Shaping a minibinder against the acetolactate synthase small subunit

The target is the acetolactate synthase small subunit from Gemmatimonadaceae.

Target sequence: MAQHTLIALLQDRAGVLHRTVTLLRRRGFNIASLAVGRSEVPGISRMTLVVDATDASQVVTQLDRLVEVIGVTDVTNEKAVQRETALAKIVTSPKRLAELVDIVTEYGARVLDLSEEELIVQITDTPERVEEFIAMIRPEGLAELMRTGRLAMMRGRTPRKLEAPAHYRAQADGAPHDEEAAA

Starting binder sequence: SPFIRKLRRGRVTAYIIEAENDDSPPYILVIKINLPNGTKYALFKISTEEELRRKMDEYIEKYR

All structures and binding effects here are computed rather than measured, so they may be mistaken.

The first candidate makes four substitutions in the starting binder, p.Lys6Arg, p.Pro25Glu, p.Leu43Phe and p.Ile46Phe, and the result is a predicted gain. On the binder's fourth strand, Leu43 rests against target Pro94 and Glu116, while the larger phenylalanine also reaches Leu97, Leu114 and Ser115. Binder Arg6 keeps the lysine's salt bridge to target Asp102, and positions 25 and 46 make no lasting contact. The ring's wider nonpolar coverage is a plausible cause, although it is not tested alone. This becomes the working design.

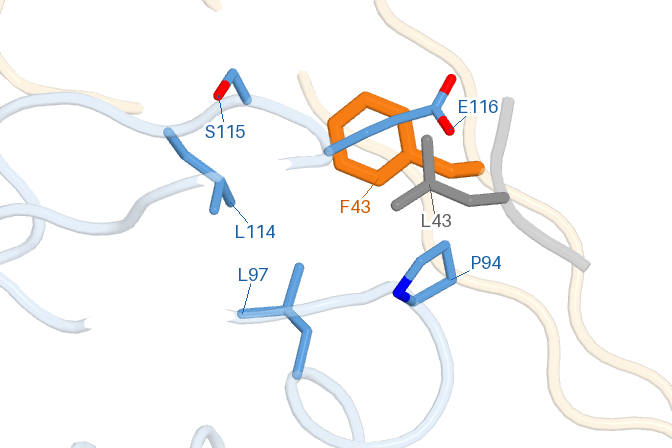
Binder p.Leu43Phe beside target Pro94, Leu97, Leu114, Ser115 and Glu116, with the old side chain gray, the new one orange and target residues blue. Dashes in these pictures mark polar contacts in a single prediction; the text follows the consensus of the predictions, so the two can differ.

Adding p.Ala19Leu, p.Glu20Asp, p.Ile28Val and p.Arg53Gln brings a predicted loss. In a binder loop, Leu19 settles against target Val111 and Asp113, which alanine only grazes. The shorter Asp20 keeps the salt bridge to target Arg110 but gives up the backbone hydrogen bond to Val111. Binder Val28 still meets target Leu114, and position 53 stays out of the interface. Binder Ile17, Val30 and Tyr41 all shed some packing, so the fuller loop may come at the expense of the strands. The working design stays as it is.

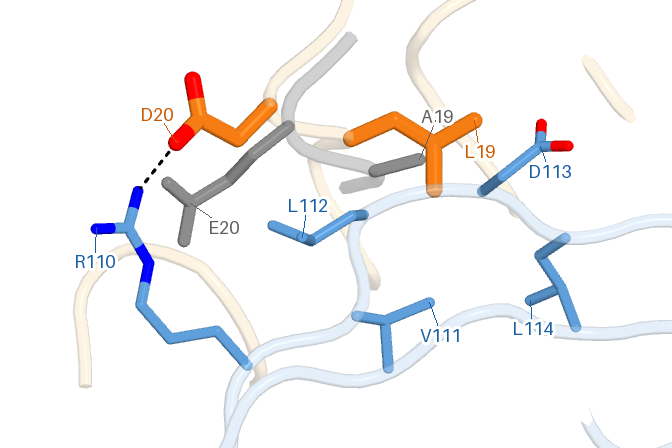
Binder p.Glu20Asp and p.Ala19Leu along the target stretch from Arg110 to Leu114.

A candidate with p.Tyr15Phe, p.Ala19Leu and p.Glu20Asp gives a predicted loss. Without its hydroxyl, the ring at position 15 on the binder's second strand trades target Ala98 for Asp102 while staying on Val101. Binder Leu19 touches target Asp113, but Asp20 makes no stable contact, leaving the loop without its salt bridge and backbone pairing. That detachment may outweigh the new packing by binder Phe3 and Ile4.

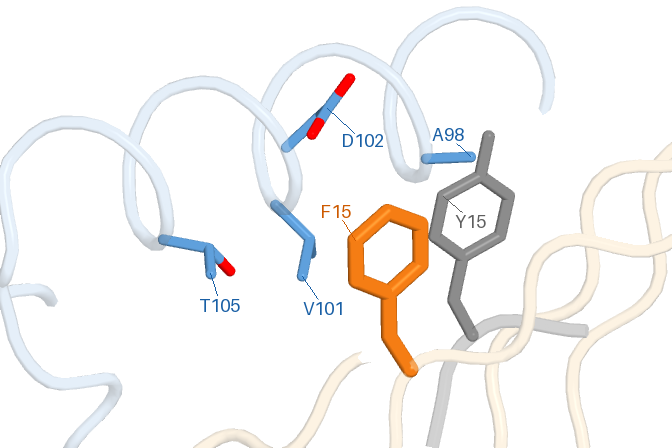
Binder p.Tyr15Phe with target Ala98, Val101, Asp102 and Thr105.

Pairing p.Ala19Leu with p.Asn21Val leads to a predicted loss. The amide of binder Asn21 forms hydrogen bonds to target Asp113 and the backbone of Leu112. Valine has no polar side-chain group and merely leans on that leucine. Binder Leu19 meets target Asp113, but Glu20 loses its backbone bond to target Val111. Nonpolar contact appears to be a poor replacement for this loop's hydrogen bonds.

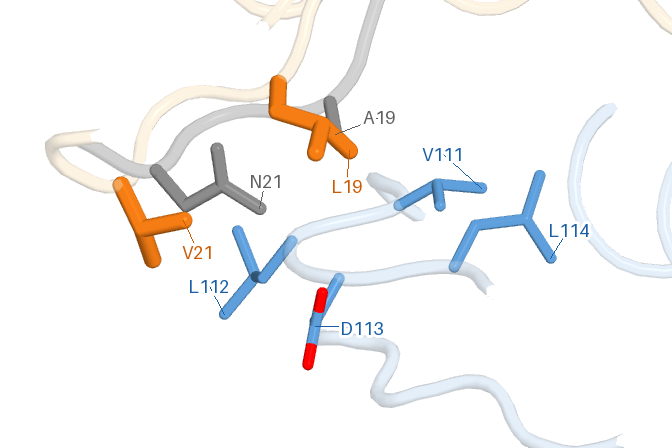
Binder p.Ala19Leu and p.Asn21Val beside target Val111, Leu112, Asp113 and Leu114.

With p.Ile4Arg, p.Arg6Lys, p.Tyr15Arg and p.Ala19Ile, the outcome is a predicted loss. The binder shifts on the target. Its Arg15 forms salt bridges with target Asp102 and Glu106, its Lys6 also pairs with Glu106, and its Ile19 lies against target Leu112 and Asp113. However, the tyrosine's cover over target Ala98 and Val101 is gone, and binder position 4 swaps packing on target Val111 for a positive charge beside Arg110. The new ion pairs apparently cannot make up for these changes.

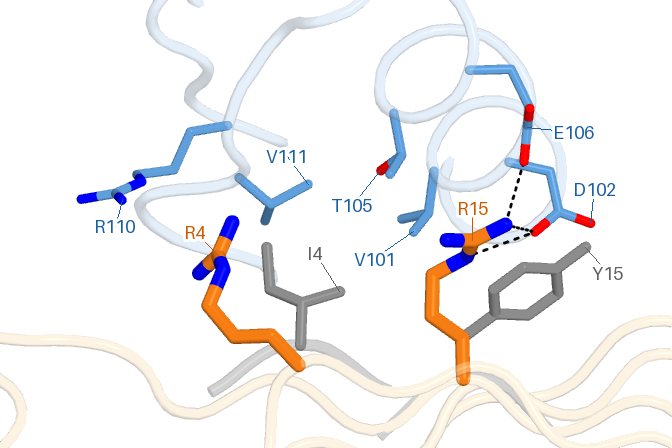
Binder p.Tyr15Arg and p.Ile4Arg, with the old binder laid onto the new pose, near target Val101, Asp102, Glu106, Arg110 and Val111.

The set p.Ala19Lys, p.Asn21Arg, p.Val30Leu and p.Lys45Val produces a predicted loss. The binder cannot be placed reliably, so its new contacts are unknown. In the working design, Asn21 hydrogen bonds to target Leu112 and Asp113, and Lys45 to the backbone of target Leu114. Replacing those polar side chains may contribute.

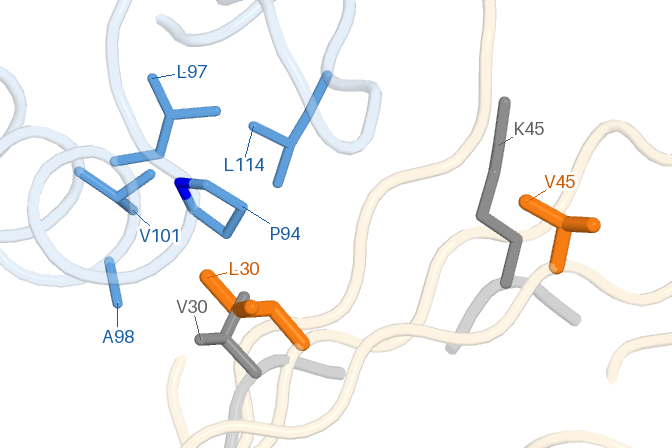
Binder p.Val30Leu and p.Lys45Val with target Pro94, Leu97, Ala98, Val101 and Leu114.

Making p.Glu20Asp and p.Phe44Leu leaves predicted binding essentially unchanged. Here binder Asp20 preserves both the salt bridge to target Arg110 and the backbone bond to Val111, and position 44 has no regular contact either way. The shorter acid thus seems tolerable when those interactions survive. Neither substitution is carried forward.

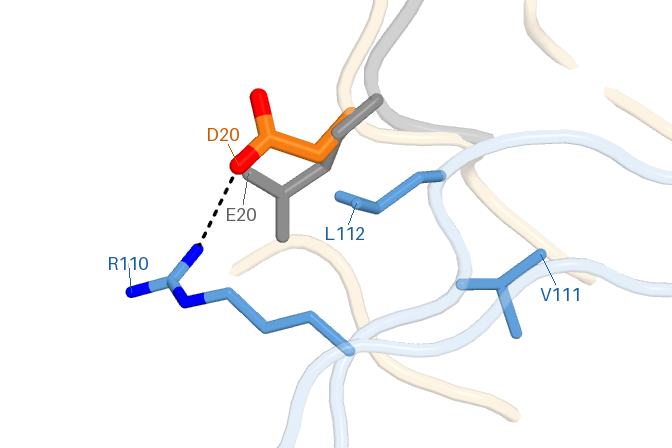
Binder p.Glu20Asp next to target Arg110, Val111 and Leu112.

Combining p.Tyr15Ile, p.Ala19Met and p.Val30Phe yields a predicted gain. On the binder's third strand, Val30 reaches only target Leu97, whereas phenylalanine spreads over Pro94, Leu97 and Ala98, a nonpolar patch of helix. Flexible, unbranched Met19 lies along target Asp113 and Leu114. Binder Ile15 keeps target Ala98 but lets go of Val101, and binder Arg6 adds a hydrogen bond to the Ala98 backbone. Better filling at positions 30 and 19 is a reasonable explanation, though their shares cannot be separated. All three substitutions enter the working design.

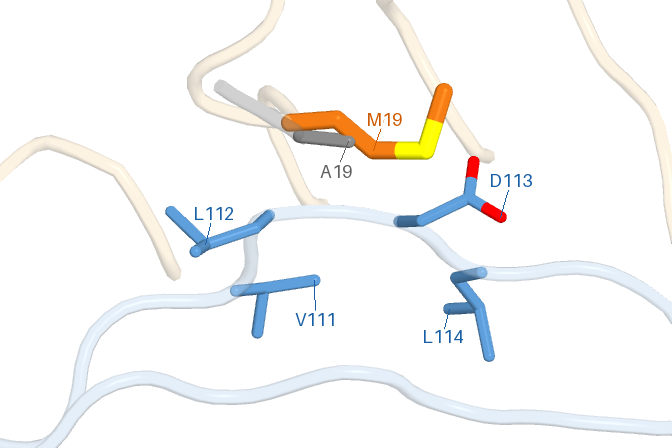
Binder p.Ala19Met beside target Val111, Leu112, Asp113 and Leu114.

The next candidate carries p.Arg6Lys, p.Ile15Tyr, p.Phe30Val and p.Met56Ala, and shows a large predicted loss. Binder Lys6 still pairs with target Asp102, and Tyr15 regains target Val101, but Val30 only brushes Leu97 in the target patch that the ring covered. Uncovering that patch is the most visible explanation. Binder Met56 sits in a helix and does not engage the target, so any effect of shortening it is hidden from the contacts.

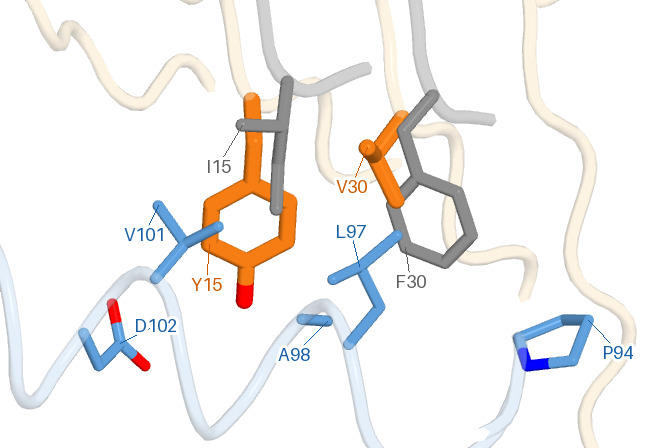
Binder p.Ile15Tyr and p.Phe30Val with target Pro94, Leu97, Ala98, Val101 and Asp102.

For p.Arg6Met together with p.Phe30Glu, the predicted loss is large. No dependable bound arrangement emerges, leaving only the old contacts to reason from. Methionine cannot reproduce the arginine's salt bridge to target Asp102. Glutamate would bring a charge onto target Pro94, Leu97 and Ala98, where it would probably have to shed water without finding a partner.

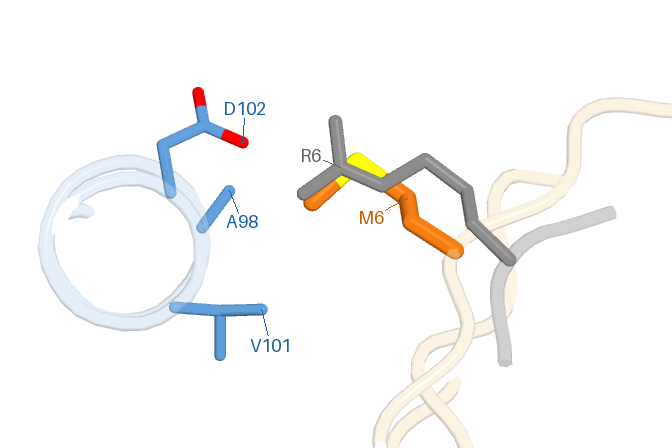
Binder p.Arg6Met near target Ala98, Val101 and Asp102.

Substituting p.Met19Leu and p.Glu20Asp results in a predicted loss. Binder Asp20 holds the salt bridge and backbone bond, but branched Leu19 touches target Val111 and Asp113 and misses Leu114, which methionine reaches. Binder Asn21 also stops resting on target Leu112. Since aspartate was tolerated in an earlier candidate, leucine is the likelier cause, suggesting that shape matters here even between side chains of similar size.

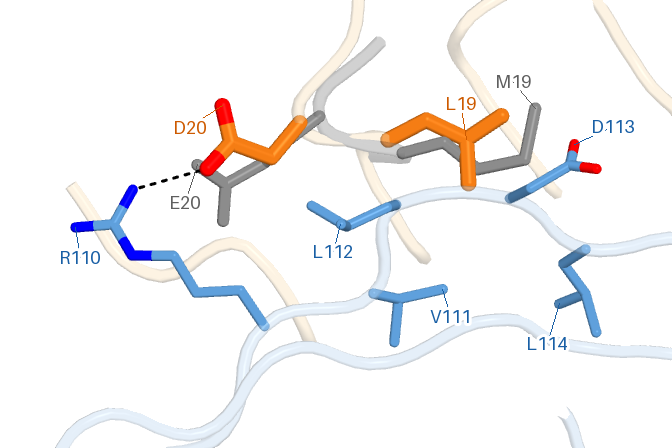
Binder p.Met19Leu and p.Glu20Asp along target residues Arg110 to Leu114.

Together, p.Met19Leu, p.Phe30Val and p.Met56Ala cause a large predicted loss. Binder Leu19 retains only target Asp113, and Val30 only target Leu97, while position 56 remains out of contact. The backbone bond between binder Glu20 and target Val111 also disappears. Loosening the hold on both the target's helix and its strand may account for the size of the drop.

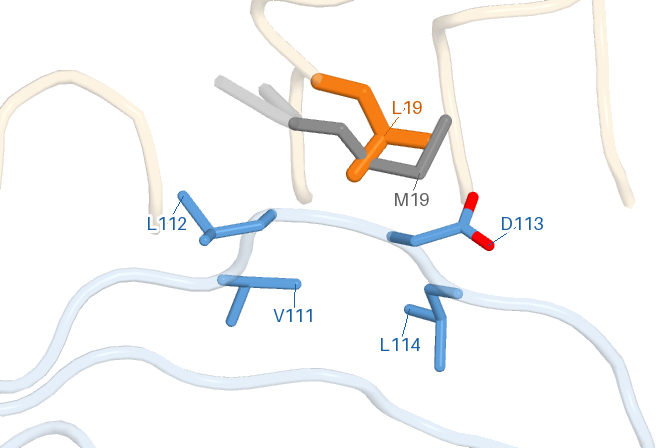
Binder p.Met19Leu with target Val111, Leu112, Asp113 and Leu114.

When p.Arg6Phe accompanies p.Glu20Leu, a large predicted loss follows. The modelled placement is too uncertain to show new contacts. Both substitutions exchange a charged side chain for a nonpolar one, ruling out their salt bridges to target Asp102 and Arg110. Those pairs may help orient the binder in a way that less specific hydrophobic contact cannot.

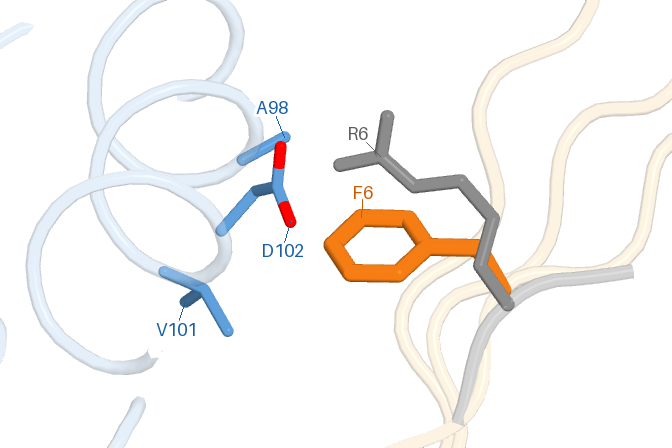
Binder p.Arg6Phe beside target Ala98, Val101 and Asp102.

A candidate bearing p.Arg6His, p.Ile15Leu and p.Phe30Val suffers a large predicted loss. It has no trustworthy position on the target. In the working design, all three binder residues meet the target helix at Ala98. Histidine is shorter than arginine and mostly neutral, making it a doubtful partner for target Asp102, and valine offers much less surface than phenylalanine. Either could contribute, and the leucine's part is unknown.

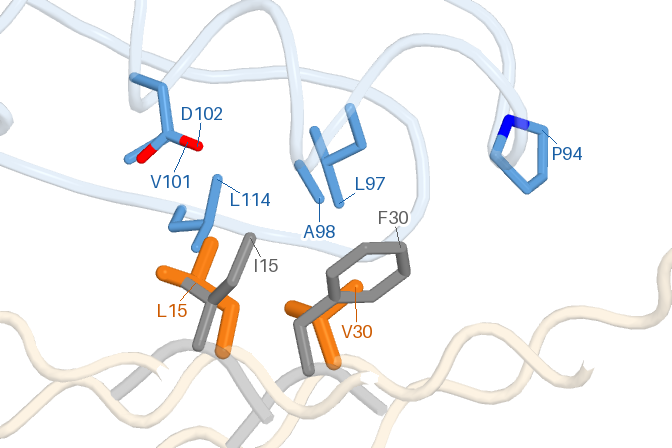
Binder p.Phe30Val and p.Ile15Leu among target Pro94, Leu97, Ala98, Val101, Asp102 and Leu114.

Introducing p.Met19Leu, p.Glu20Asp, p.Phe43Trp and p.Arg64Lys gives a large predicted loss. The two loop substitutions make the same contacts as when they were tried as a pair, with a milder loss, and binder position 64 does not engage the target. Suspicion therefore falls on Trp43, which stays on target Ser115 and Glu116 but loses Leu114. The bulkier double ring may not fit where phenylalanine does.

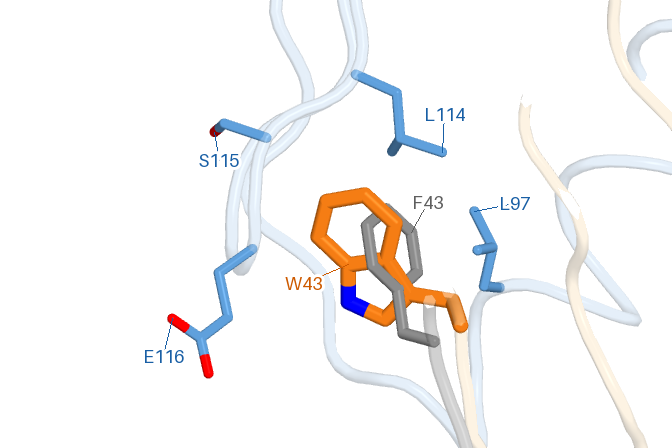
Binder p.Phe43Trp with target Leu97, Leu114, Ser115 and Glu116.

The substitutions p.Arg6Phe, p.Ile15Phe, p.Met19Glu and p.Tyr41Glu amount to a large predicted loss. The complex cannot be modelled with confidence, so the reasons are tentative. Binder position 6 forfeits its charge pairing with target Asp102, Glu19 would put an acid beside target Asp113, and Glu41 removes a ring that lies on target Pro94 and Lys95.

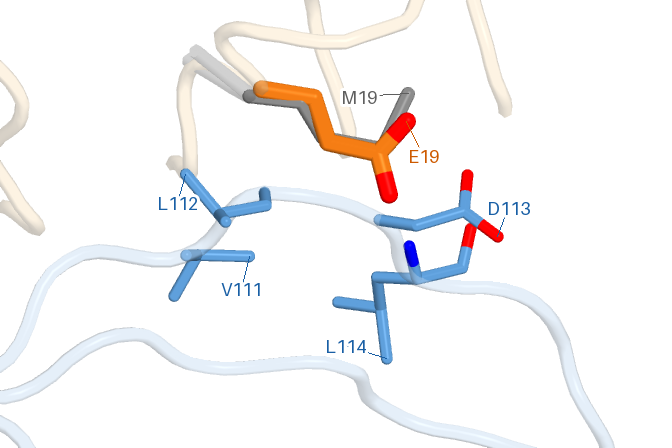
Binder p.Met19Glu, with the variant laid onto the earlier design's pose, beside target Val111 to Leu114.

Applying p.Phe3Arg and p.Ile15Tyr brings a predicted gain. Binder Tyr15 spans target Ala98 and Val101, where isoleucine reaches only Ala98, and binder Ile17 recovers its contact with target Leu114. Binder Arg6 drops its hydrogen bond to the target backbone but keeps its salt bridge. Position 3 has no persistent contact before or after, so the tyrosine is the more evident explanation, though it is not isolated. Its earlier appearance in a large loss may reflect its companions there, especially Val30. Both substitutions are kept.

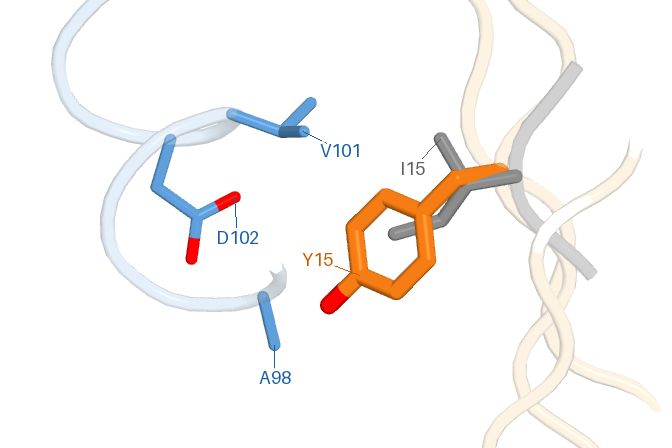
Binder p.Ile15Tyr next to target Ala98, Val101 and Asp102.

This working design is the best overall, with a large predicted gain over the start. It carries p.Phe3Arg, p.Lys6Arg, p.Ala19Met, p.Pro25Glu, p.Val30Phe, p.Leu43Phe and p.Ile46Phe, and position 15 is back to its original tyrosine.

Final binder sequence: SPRIRRLRRGRVTAYIIEMENDDSEPYILFIKINLPNGTKYAFFKFSTEEELRRKMDEYIEKYR

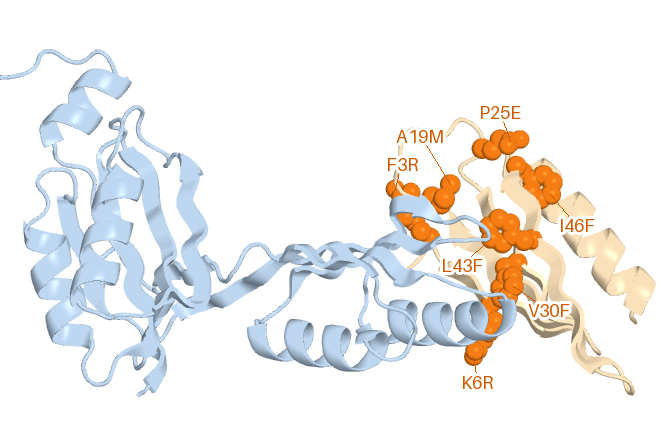
The whole final complex, with the target pale blue, the binder pale orange and side chains that differ from the start as orange spheres.

For this target, the predictions favor a binder whose strands present a well-filled nonpolar face. Binder Phe30 covers target Pro94, Leu97 and Ala98, Phe43 reaches target Leu97 and Leu114, and Tyr15 lies over target Ala98 and Val101. Binder Ile4, Ile17, Ile28 and Tyr41 complete the surface. In the loop, the preferred residue at position 19 is methionine, which extends to target Leu114.

Around that face, the predictions favor matched polar groups: binder Arg6 opposite target Asp102, an acid at position 20 that pairs with target Arg110 while its backbone bonds to Val111, and Asn21 hydrogen bonding to target Leu112 and Asp113. Because substitutions come in groups, each preference is an inference. Within that limit, the predictions argue against shrinking or charging binder Phe30, enlarging Phe43 to tryptophan, putting branched or charged residues at position 19, placing charges at positions 4, 15 or 41, and making positions 6, 20 or 21 nonpolar.